# Mutating a minibinder against an L,D-transpeptidase domain

The binder covers a loop-rich surface of an L,D-TPase catalytic domain-containing protein from Pseudomonadota, where arginines and acidic residues surround a patch of tyrosine, histidine and cysteine side chains. All structures and binding effects here are predictions and may be mistaken.

Target: MTLPERVQRSAAEMFDRRPDAQALVVDVRSQRLYLFEDGDFVGEYPVSTAEKGTGNREGSLQTPLGLHRVDEKIGADAPMGMIFRGRRPTGERAEILTGPDERAARDDVTTRILWLAGLEPGVNQGGDVDSKRRYIYIHGTPEEGRIGRPASHGCVRMTNADVIALFDRVEVGALVDIIE

Starting binder: REYDEDFERELLEKFYELKAIFIEEHGEELKGMSKEEVMDELFDFLENFLDIYEIYMLKAILRKER

In silico complex, binder last:
Amino acid sequence: MTLPERVQRSAAEMFDRRPDAQALVVDVRSQRLYLFEDGDFVGEYPVSTAEKGTGNREGSLQTPLGLHRVDEKIGADAPMGMIFRGRRPTGERAEILTGPDERAARDDVTTRILWLAGLEPGVNQGGDVDSKRRYIYIHGTPEEGRIGRPASHGCVRMTNADVIALFDRVEVGALVDIIE
Amino acid sequence: REYDEDFERELLEKFYELKAIFIEEHGEELKGMSKEEVMDELFDFLENFLDIYEIYMLKAILRKER
Repeated sequence: MTLPERVQRSAAEMFDRRPDAQALVVDVRSQRLYLFEDGDFVGEYPVSTAEKGTGNREGSLQTPLGLHRVDEKIGADAPMGMIFRGRRPTGERAEILTGPDERAARDDVTTRILWLAGLEPGVNQGGDVDSKRRYIYIHGTPEEGRIGRPASHGCVRMTNADVIALFDRVEVGALVDIIE
Repeated sequence: REYDEDFERELLEKFYELKAIFIEEHGEELKGMSKEEVMDELFDFLENFLDIYEIYMLKAILRKER
């Protein structure tokens, strides 16, 4: 078994809940996203979660834990590197920074957006712990050289190629468990 | 991007300028909304002008002031 037990347990719990759903496990410890379909592991991608670690409160700049769903998908026809604002394409494409220490001037959301909604009332849903109200996305980034280690401000970042691959496979309603 | 007083002040200045525009453009629509609904709509509007870091940072600044 090459997958961490915590990832396997998360996936199993999601399939107990919805046996026919796609399940994504975002593992903060490994900085990887794992995709499961029909109970089977089908792929994994390096990610970057919040530099400040995990936390569910609005304003924490931390990645929220717990069970979510993919609530909306934005950017299906956008070219790679398209910059989004207000979940709308801007028409500008980001310069991709591949160096491990390179930082973009802005924290641009690029290429695709999977907008997460929390499913655990009082934990990641409602009040000041609502992941959707916090604009917690899985999305592409110009800072591709930093993928694989914590560097975001709450969202789950992916390389632009990987977020396209994920987006093309994942449907609205897919379960996402963010664990540590 | 690191937090500092100049960044926070400039971000708050942008926030209040954009908030004024938001109220001018949406004033009639706001009359029936709760405070939470108004804040949700305001932040949806702000996302057209601010990057995701600025949005997160603004929420952090405003949380401290509550």

The 66-residue binder docks mainly through helix 2, helix 3 and their connecting loop. Helix 2 faces target Arg87, Arg133 and Tyr135, the loop meets target Asp107, and helix 3 reaches target Glu58 and His153. The starting binder is the first lead.

## 1. Tyr56His

The predicted verdict on Tyr56His is beneficial. In helix 3, the tyrosine rests against target Leu61, His153 and Cys155 and hydrogen-bonds to the Tyr135 backbone. Histidine keeps the His153 contact and bonds to the target's Arg134 backbone instead. A smaller polar ring may fit here more comfortably. This becomes the current lead.

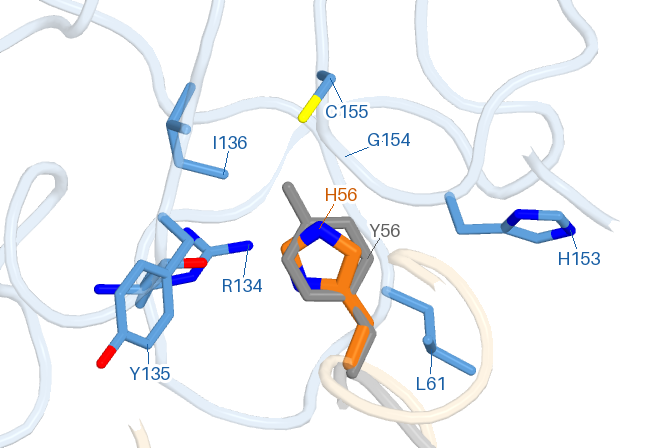
Tyr56His near target Arg134, Tyr135 and His153, with the old side chain gray, the new one orange and target residues blue. Dashes in these pictures mark polar contacts in a single prediction; the text follows the consensus of the predictions, so the two can differ.

## 2. Phe49Trp

Versus the current lead, Phe49Trp is predicted to bind about equally well. Either ring at this helix 2 position only grazes target Arg106, so the extra bulk probably has nothing to grip. Phe49 stays.

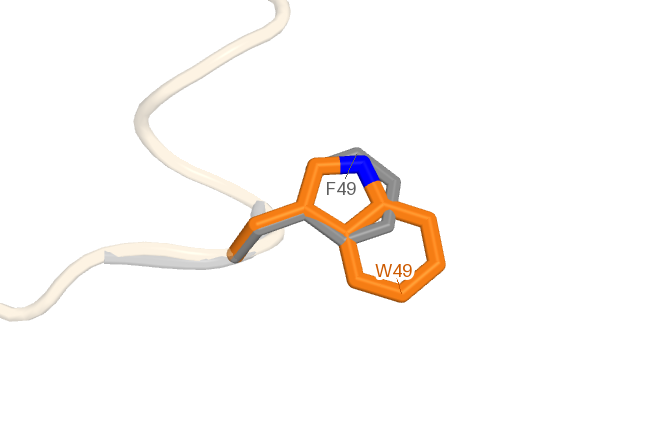
Phe49Trp, with no target residue close enough to draw.

## 3. Asp51Ser

With Asp51Ser, the binder is expected to bind much less strongly. The loop aspartate nestles against target Arg106 and Asp107 and hydrogen-bonds to the latter's backbone. Serine, shorter and uncharged, makes no lasting contact, suggesting that the loop loses an anchor. Asp51 stays.

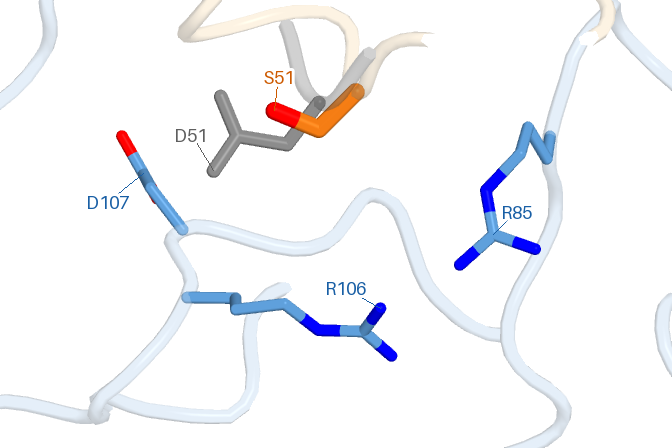
Asp51Ser beside target Arg85, Arg106 and Asp107.

## 4. Glu54Asp

Glu54Asp comes out as strongly detrimental in the model. The helix 3 glutamate forms a salt bridge with target Arg106, which aspartate, one methylene shorter, hardly reaches. Binder Asp51 also loses its hold on target Asp107. Reach seems to matter even when charge is preserved, and Glu54 stays.

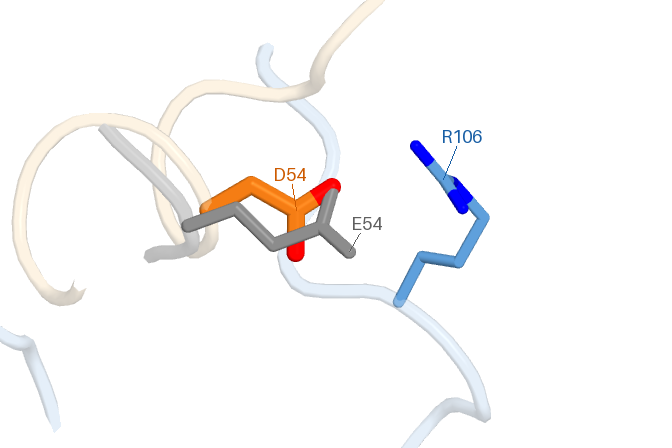
Glu54Asp beside target Arg106.

## 5. Lys59Glu

Against the current lead, Lys59Glu is predicted to bind worse. The helix 3 lysine lies against target Tyr135 and pairs with target Glu58. Glutamate makes only glancing contacts, plausibly because Glu58 now repels it. The mutation is dropped.

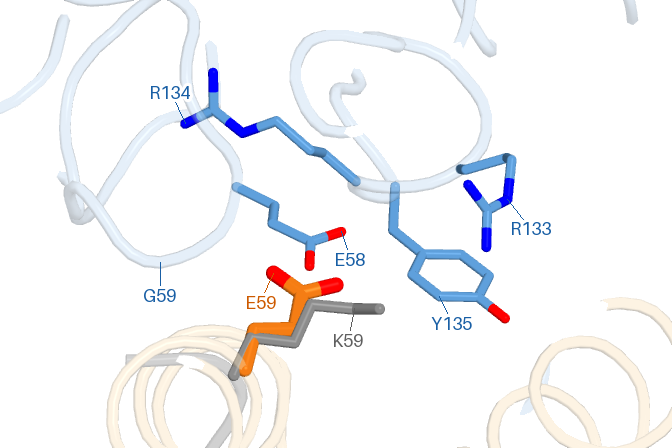
Lys59Glu near target Glu58 and Tyr135.

## 6. Asp44Glu + Glu47Ser

Given Asp44Glu + Glu47Ser, the binder is expected to bind more strongly. In helix 2, Glu44 preserves the salt bridge to target Arg87 and the hydrogen bonds to target Tyr135. Ser47 gives up contacts with target Arg87, Tyr135 and Tyr137, keeping only a backbone bond to Gly86. Binder Phe43 gains a backbone hydrogen bond with target Tyr135.

Perhaps one long acid suits Arg87 better than two neighboring acids, though neither mutation is tested alone. Both enter the current lead.

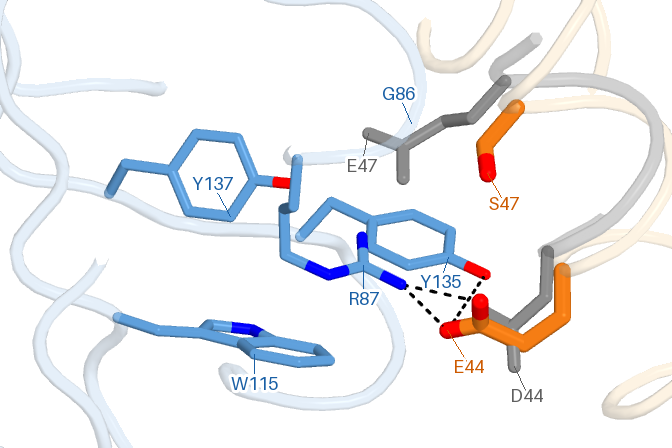
Asp44Glu + Glu47Ser near target Gly86, Arg87, Tyr135 and Tyr137.

## 7. Glu44Leu

The computed effect of Glu44Leu is detrimental. Leucine leans on target Tyr135 and retains the backbone bond, but cannot form a salt bridge with target Arg87. A new hydrogen bond from binder Ser47 to that arginine apparently fails to compensate. Glu44 stays.

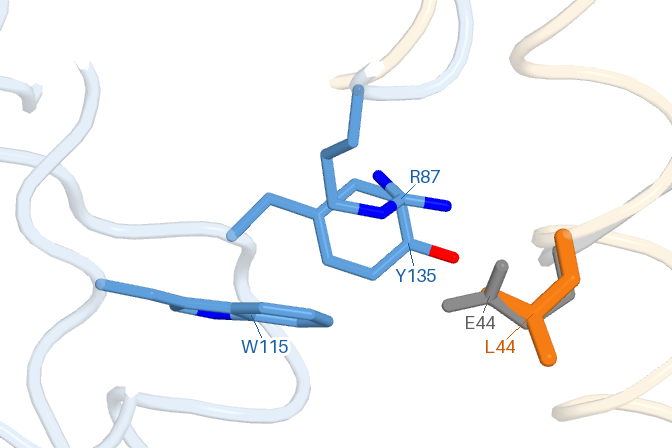
Glu44Leu beside target Arg87 and Tyr135.

## 8. Glu44Leu + Phe49Asn + His56Tyr

Relative to the current lead, Glu44Leu + Phe49Asn + His56Tyr is predicted to bind far worse. Leu44 again forfeits target Arg87, Asn49 remains peripheral, and Tyr56 recovers its original contacts. Binder Glu54 also loses its bridge to target Arg106. Leu44 and Tyr56 are each disfavored in earlier comparisons, so Asn49's share is unclear. None is kept.

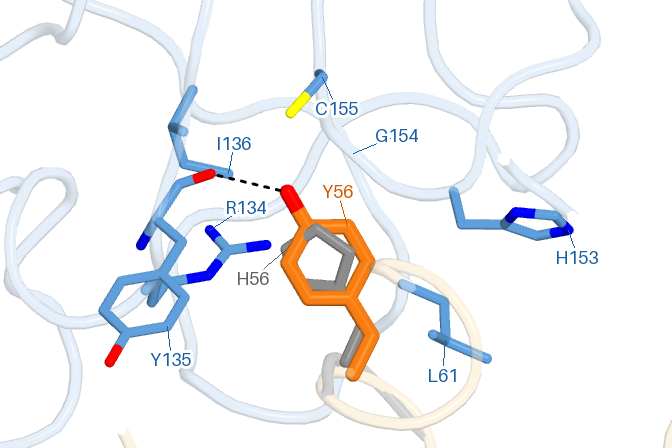
His56Tyr near target Leu61, Tyr135, His153 and Cys155.

## 9. Lys19Arg + Met39Arg

Carrying Lys19Arg + Met39Arg, the binder is expected to bind about as strongly. Position 19, in helix 1, stays clear of the target. In helix 2, Arg39 bridges to target Glu58, where methionine had no stable contact. Meanwhile, binder Lys59 trades packing against target Tyr135 for a bond to the Arg133 backbone. These changes may cancel, and the lead stands.

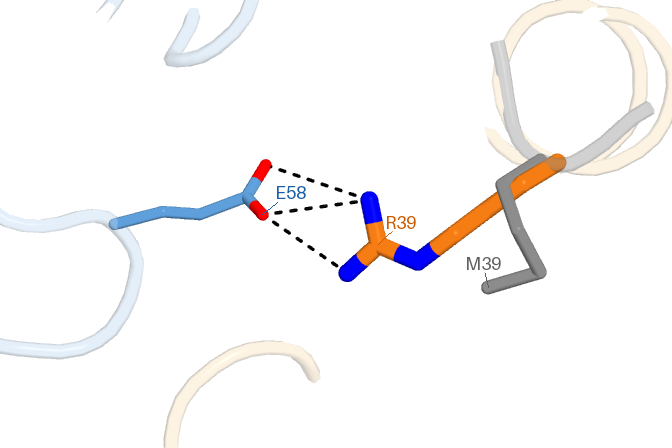
Met39Arg beside target Glu58.

## 10. Asp51His + Tyr53Ile + Arg63Phe

The model rates Asp51His + Tyr53Ile + Arg63Phe as strongly detrimental. His51 still touches target Arg106 but loses the salt bridge and the Asp107 contacts. In helix 3, Ile53 keeps target His153 but lets go of Asp107, while Phe63 shifts from target Arg57 to Glu58. Losing Asp107 at two positions is a plausible cause, although the effects are inseparable. All three are dropped.

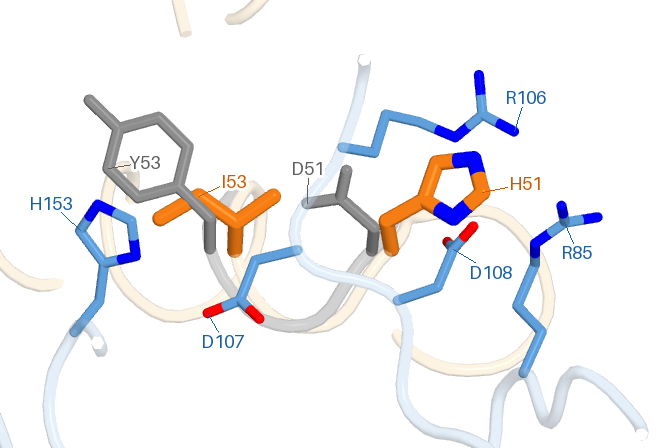
Asp51His + Tyr53Ile near target Arg106, Asp107 and His153.

## 11. Glu36Tyr + Lys59Gln + Lys64Glu

Compared with the current lead, Glu36Tyr + Lys59Gln + Lys64Glu is predicted to bind similarly. Tyr36, in helix 2, abandons a salt bridge to target Arg133. Gln59 still touches target Glu58, without charge pairing, and bonds to the Arg133 backbone. Position 64 remains off the interface. Neither lost bridge looks essential in this combination, and the lead stands.

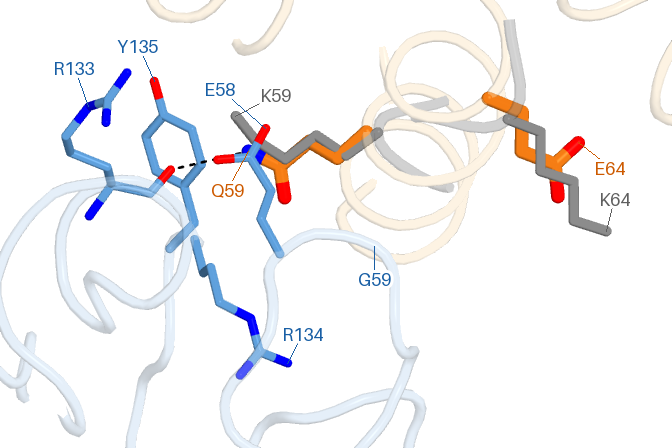
Lys59Gln + Lys64Glu, with target Glu58, Arg133 and Tyr135 drawn.

## 12. Met39Arg

With Met39Arg alone, the binder is expected to bind just about as strongly. The bridge to target Glu58 reappears, but binder Phe43 and Lys59 stop packing against target Tyr135. An added salt bridge need not be a net gain, and the lead is unchanged.

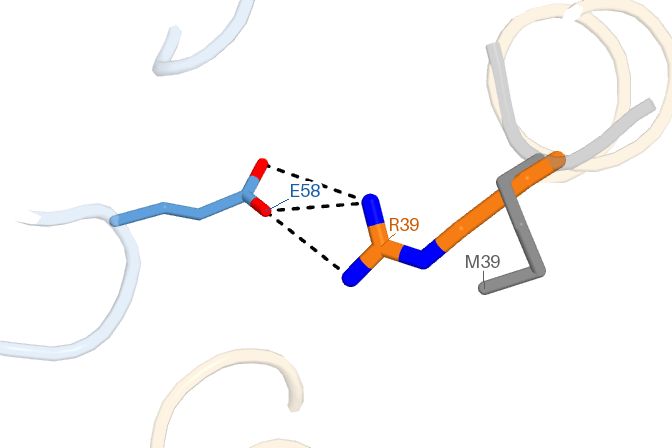
Met39Arg next to target Glu58.

## 13. Met39Arg + Ile52Asp + Lys59Met

Met39Arg + Ile52Asp + Lys59Met is computed to be beneficial. Arg39 pairs with target Glu58 and now also bonds to the Arg133 backbone. Met59 gives up lysine's salt bridge and lies against target Glu58 and Arg134. At the start of helix 3, Asp52 keeps isoleucine's contacts with target Asp107 and Val109 but loses Tyr137. Despite the like charges, it forms a backbone-to-backbone bond with Asp107.

Binder Tyr53 also gains a backbone bond with target Asp107, and binder Arg63 bridges to target Asp128. Methionine may free Glu58 for Arg39, but no mutation can claim individual credit. All three enter the current lead.

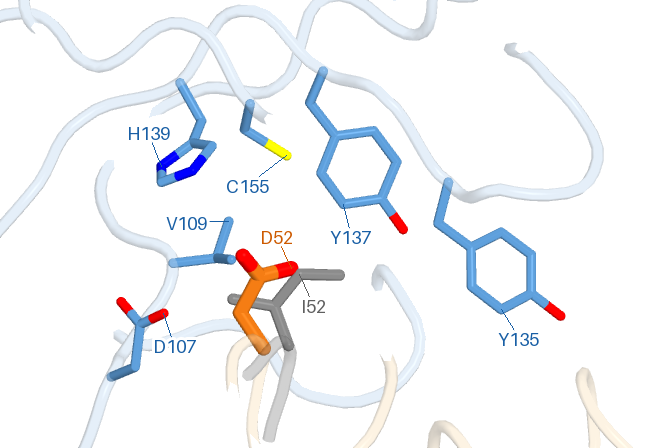
Ile52Asp near target Asp107, Val109 and Tyr137.

## 14. Asp40Glu + Asp51Asn

Versus the current lead, Asp40Glu + Asp51Asn is predicted to bind worse. Glu40 maintains helix 2's bridge to target Arg133. Asn51 loses target Asp107, and binder Asp52 and Tyr53 lose their backbone bonds there too. That makes the uncharged loop residue the likelier cause, though it is not isolated. Neither is kept.

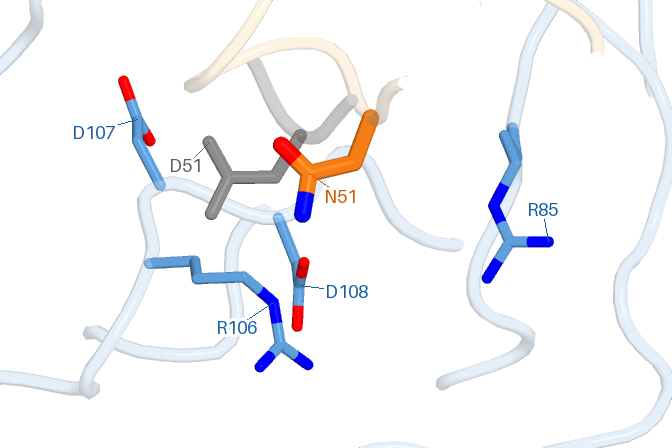
Asp51Asn beside target Arg106 and Asp107.

## 15. Arg39Asp

Mutated by Arg39Asp, the binder is expected to bind less strongly. Aspartate loses every contact that arginine makes with target Glu58 and Arg133. Its charge probably suits Glu58 poorly, and with Met59 in place, no binder lysine remains to pair with that acid. Arg39 stays.

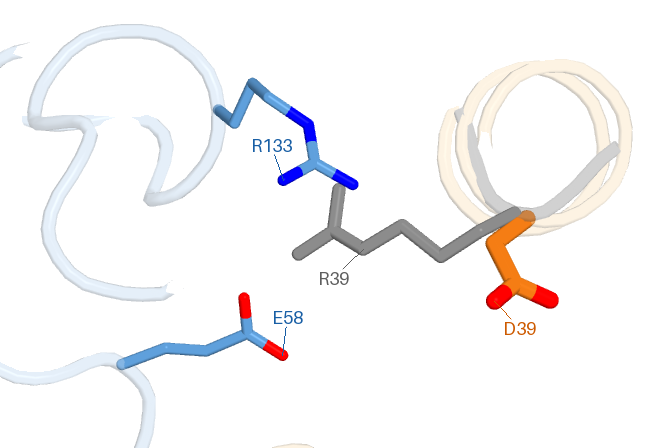
Arg39Asp near target Glu58 and Arg133.

## 16. Glu36Trp + Asp40His + Asp52Leu

The predicted effect of Glu36Trp + Asp40His + Asp52Leu is negligible. Both acids' bridges to target Arg133 disappear, though His40 still touches it and Trp36 settles against target Gly127 and Asp128. Leu52 exchanges target Asp107 for Tyr135 and Tyr137 while keeping Val109, and binder Asp51 loses its bond to the Asp107 backbone. New packing may offset the polar losses. The lead stands.

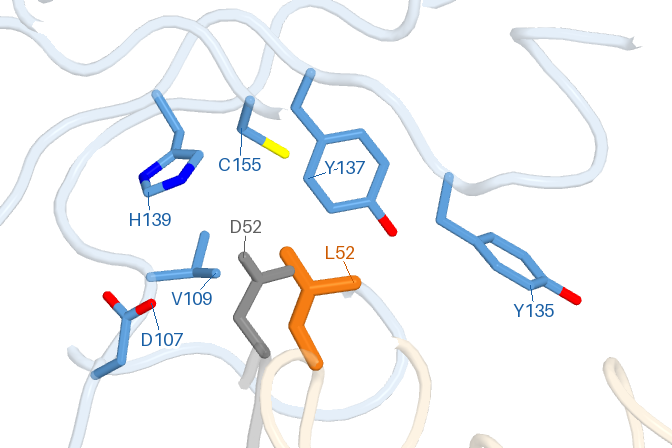
Asp52Leu near target Asp107, Val109, Tyr135 and Tyr137.

## 17. Glu44Arg + His56Phe

Against the current lead, Glu44Arg + His56Phe is predicted to bind far worse. The model finds no reliable docking arrangement, so the new contacts are unknown. Arg44 would plausibly repel target Arg87, glutamate's former partner. Phe56 lacks histidine's polar atoms, although His56 only brushes the target in this lead. Both are dropped.

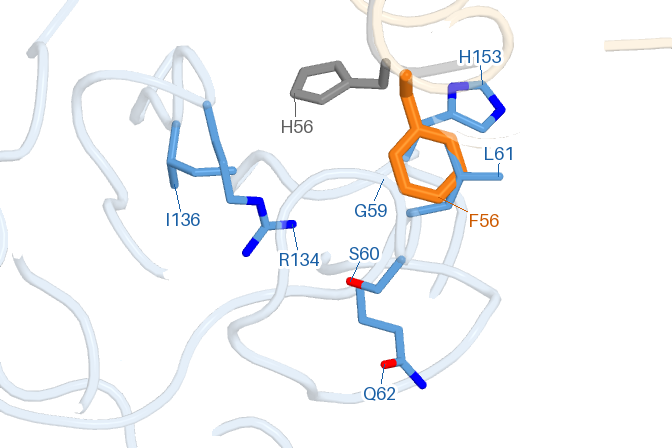
His56Phe laid onto the earlier design's pose, near target Leu61, Arg134 and His153.

## What this target wants from a binder

The best design comes from trial 13 and carries Met39Arg + Asp44Glu + Glu47Ser + Ile52Asp + Tyr56His + Lys59Met. It is predicted to bind far better than the start, with a confidently modelled interface.

Final binder: REYDEDFERELLEKFYELKAIFIEEHGEELKGMSKEEVRDELFEFLSNFLDDYEIHMLMAILRKER

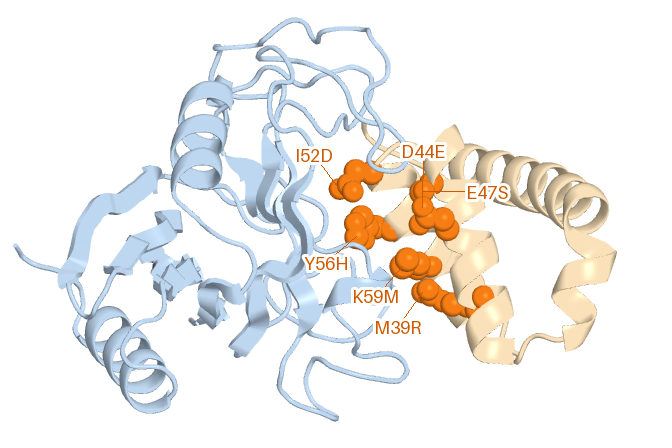
The final complex, with the target pale blue, the binder pale orange and side chains that differ from the start as orange spheres.

The predictions favor an acid at binder position 44 facing target Arg87, with Phe43 and Ile55 resting against target Tyr135. Near target Arg106 and Asp107, they favor Asp51 and the longer reach of Glu54, with Tyr53 spanning target Asp107 and His153. Histidine is preferred over tyrosine at binder position 56.

Target Glu58 appears to suit a positive partner, here binder Arg39 alongside a neutral Met59. Binder positions 36, 40 and 52 look more adaptable when changed together, and position 49 accepts a larger ring without predicted gain.

The predictions argue against acids at binder positions 39 or 59, leucine or arginine at 44, shortening Glu54, and replacing Asp51, since every variant lacking that aspartate fares worse.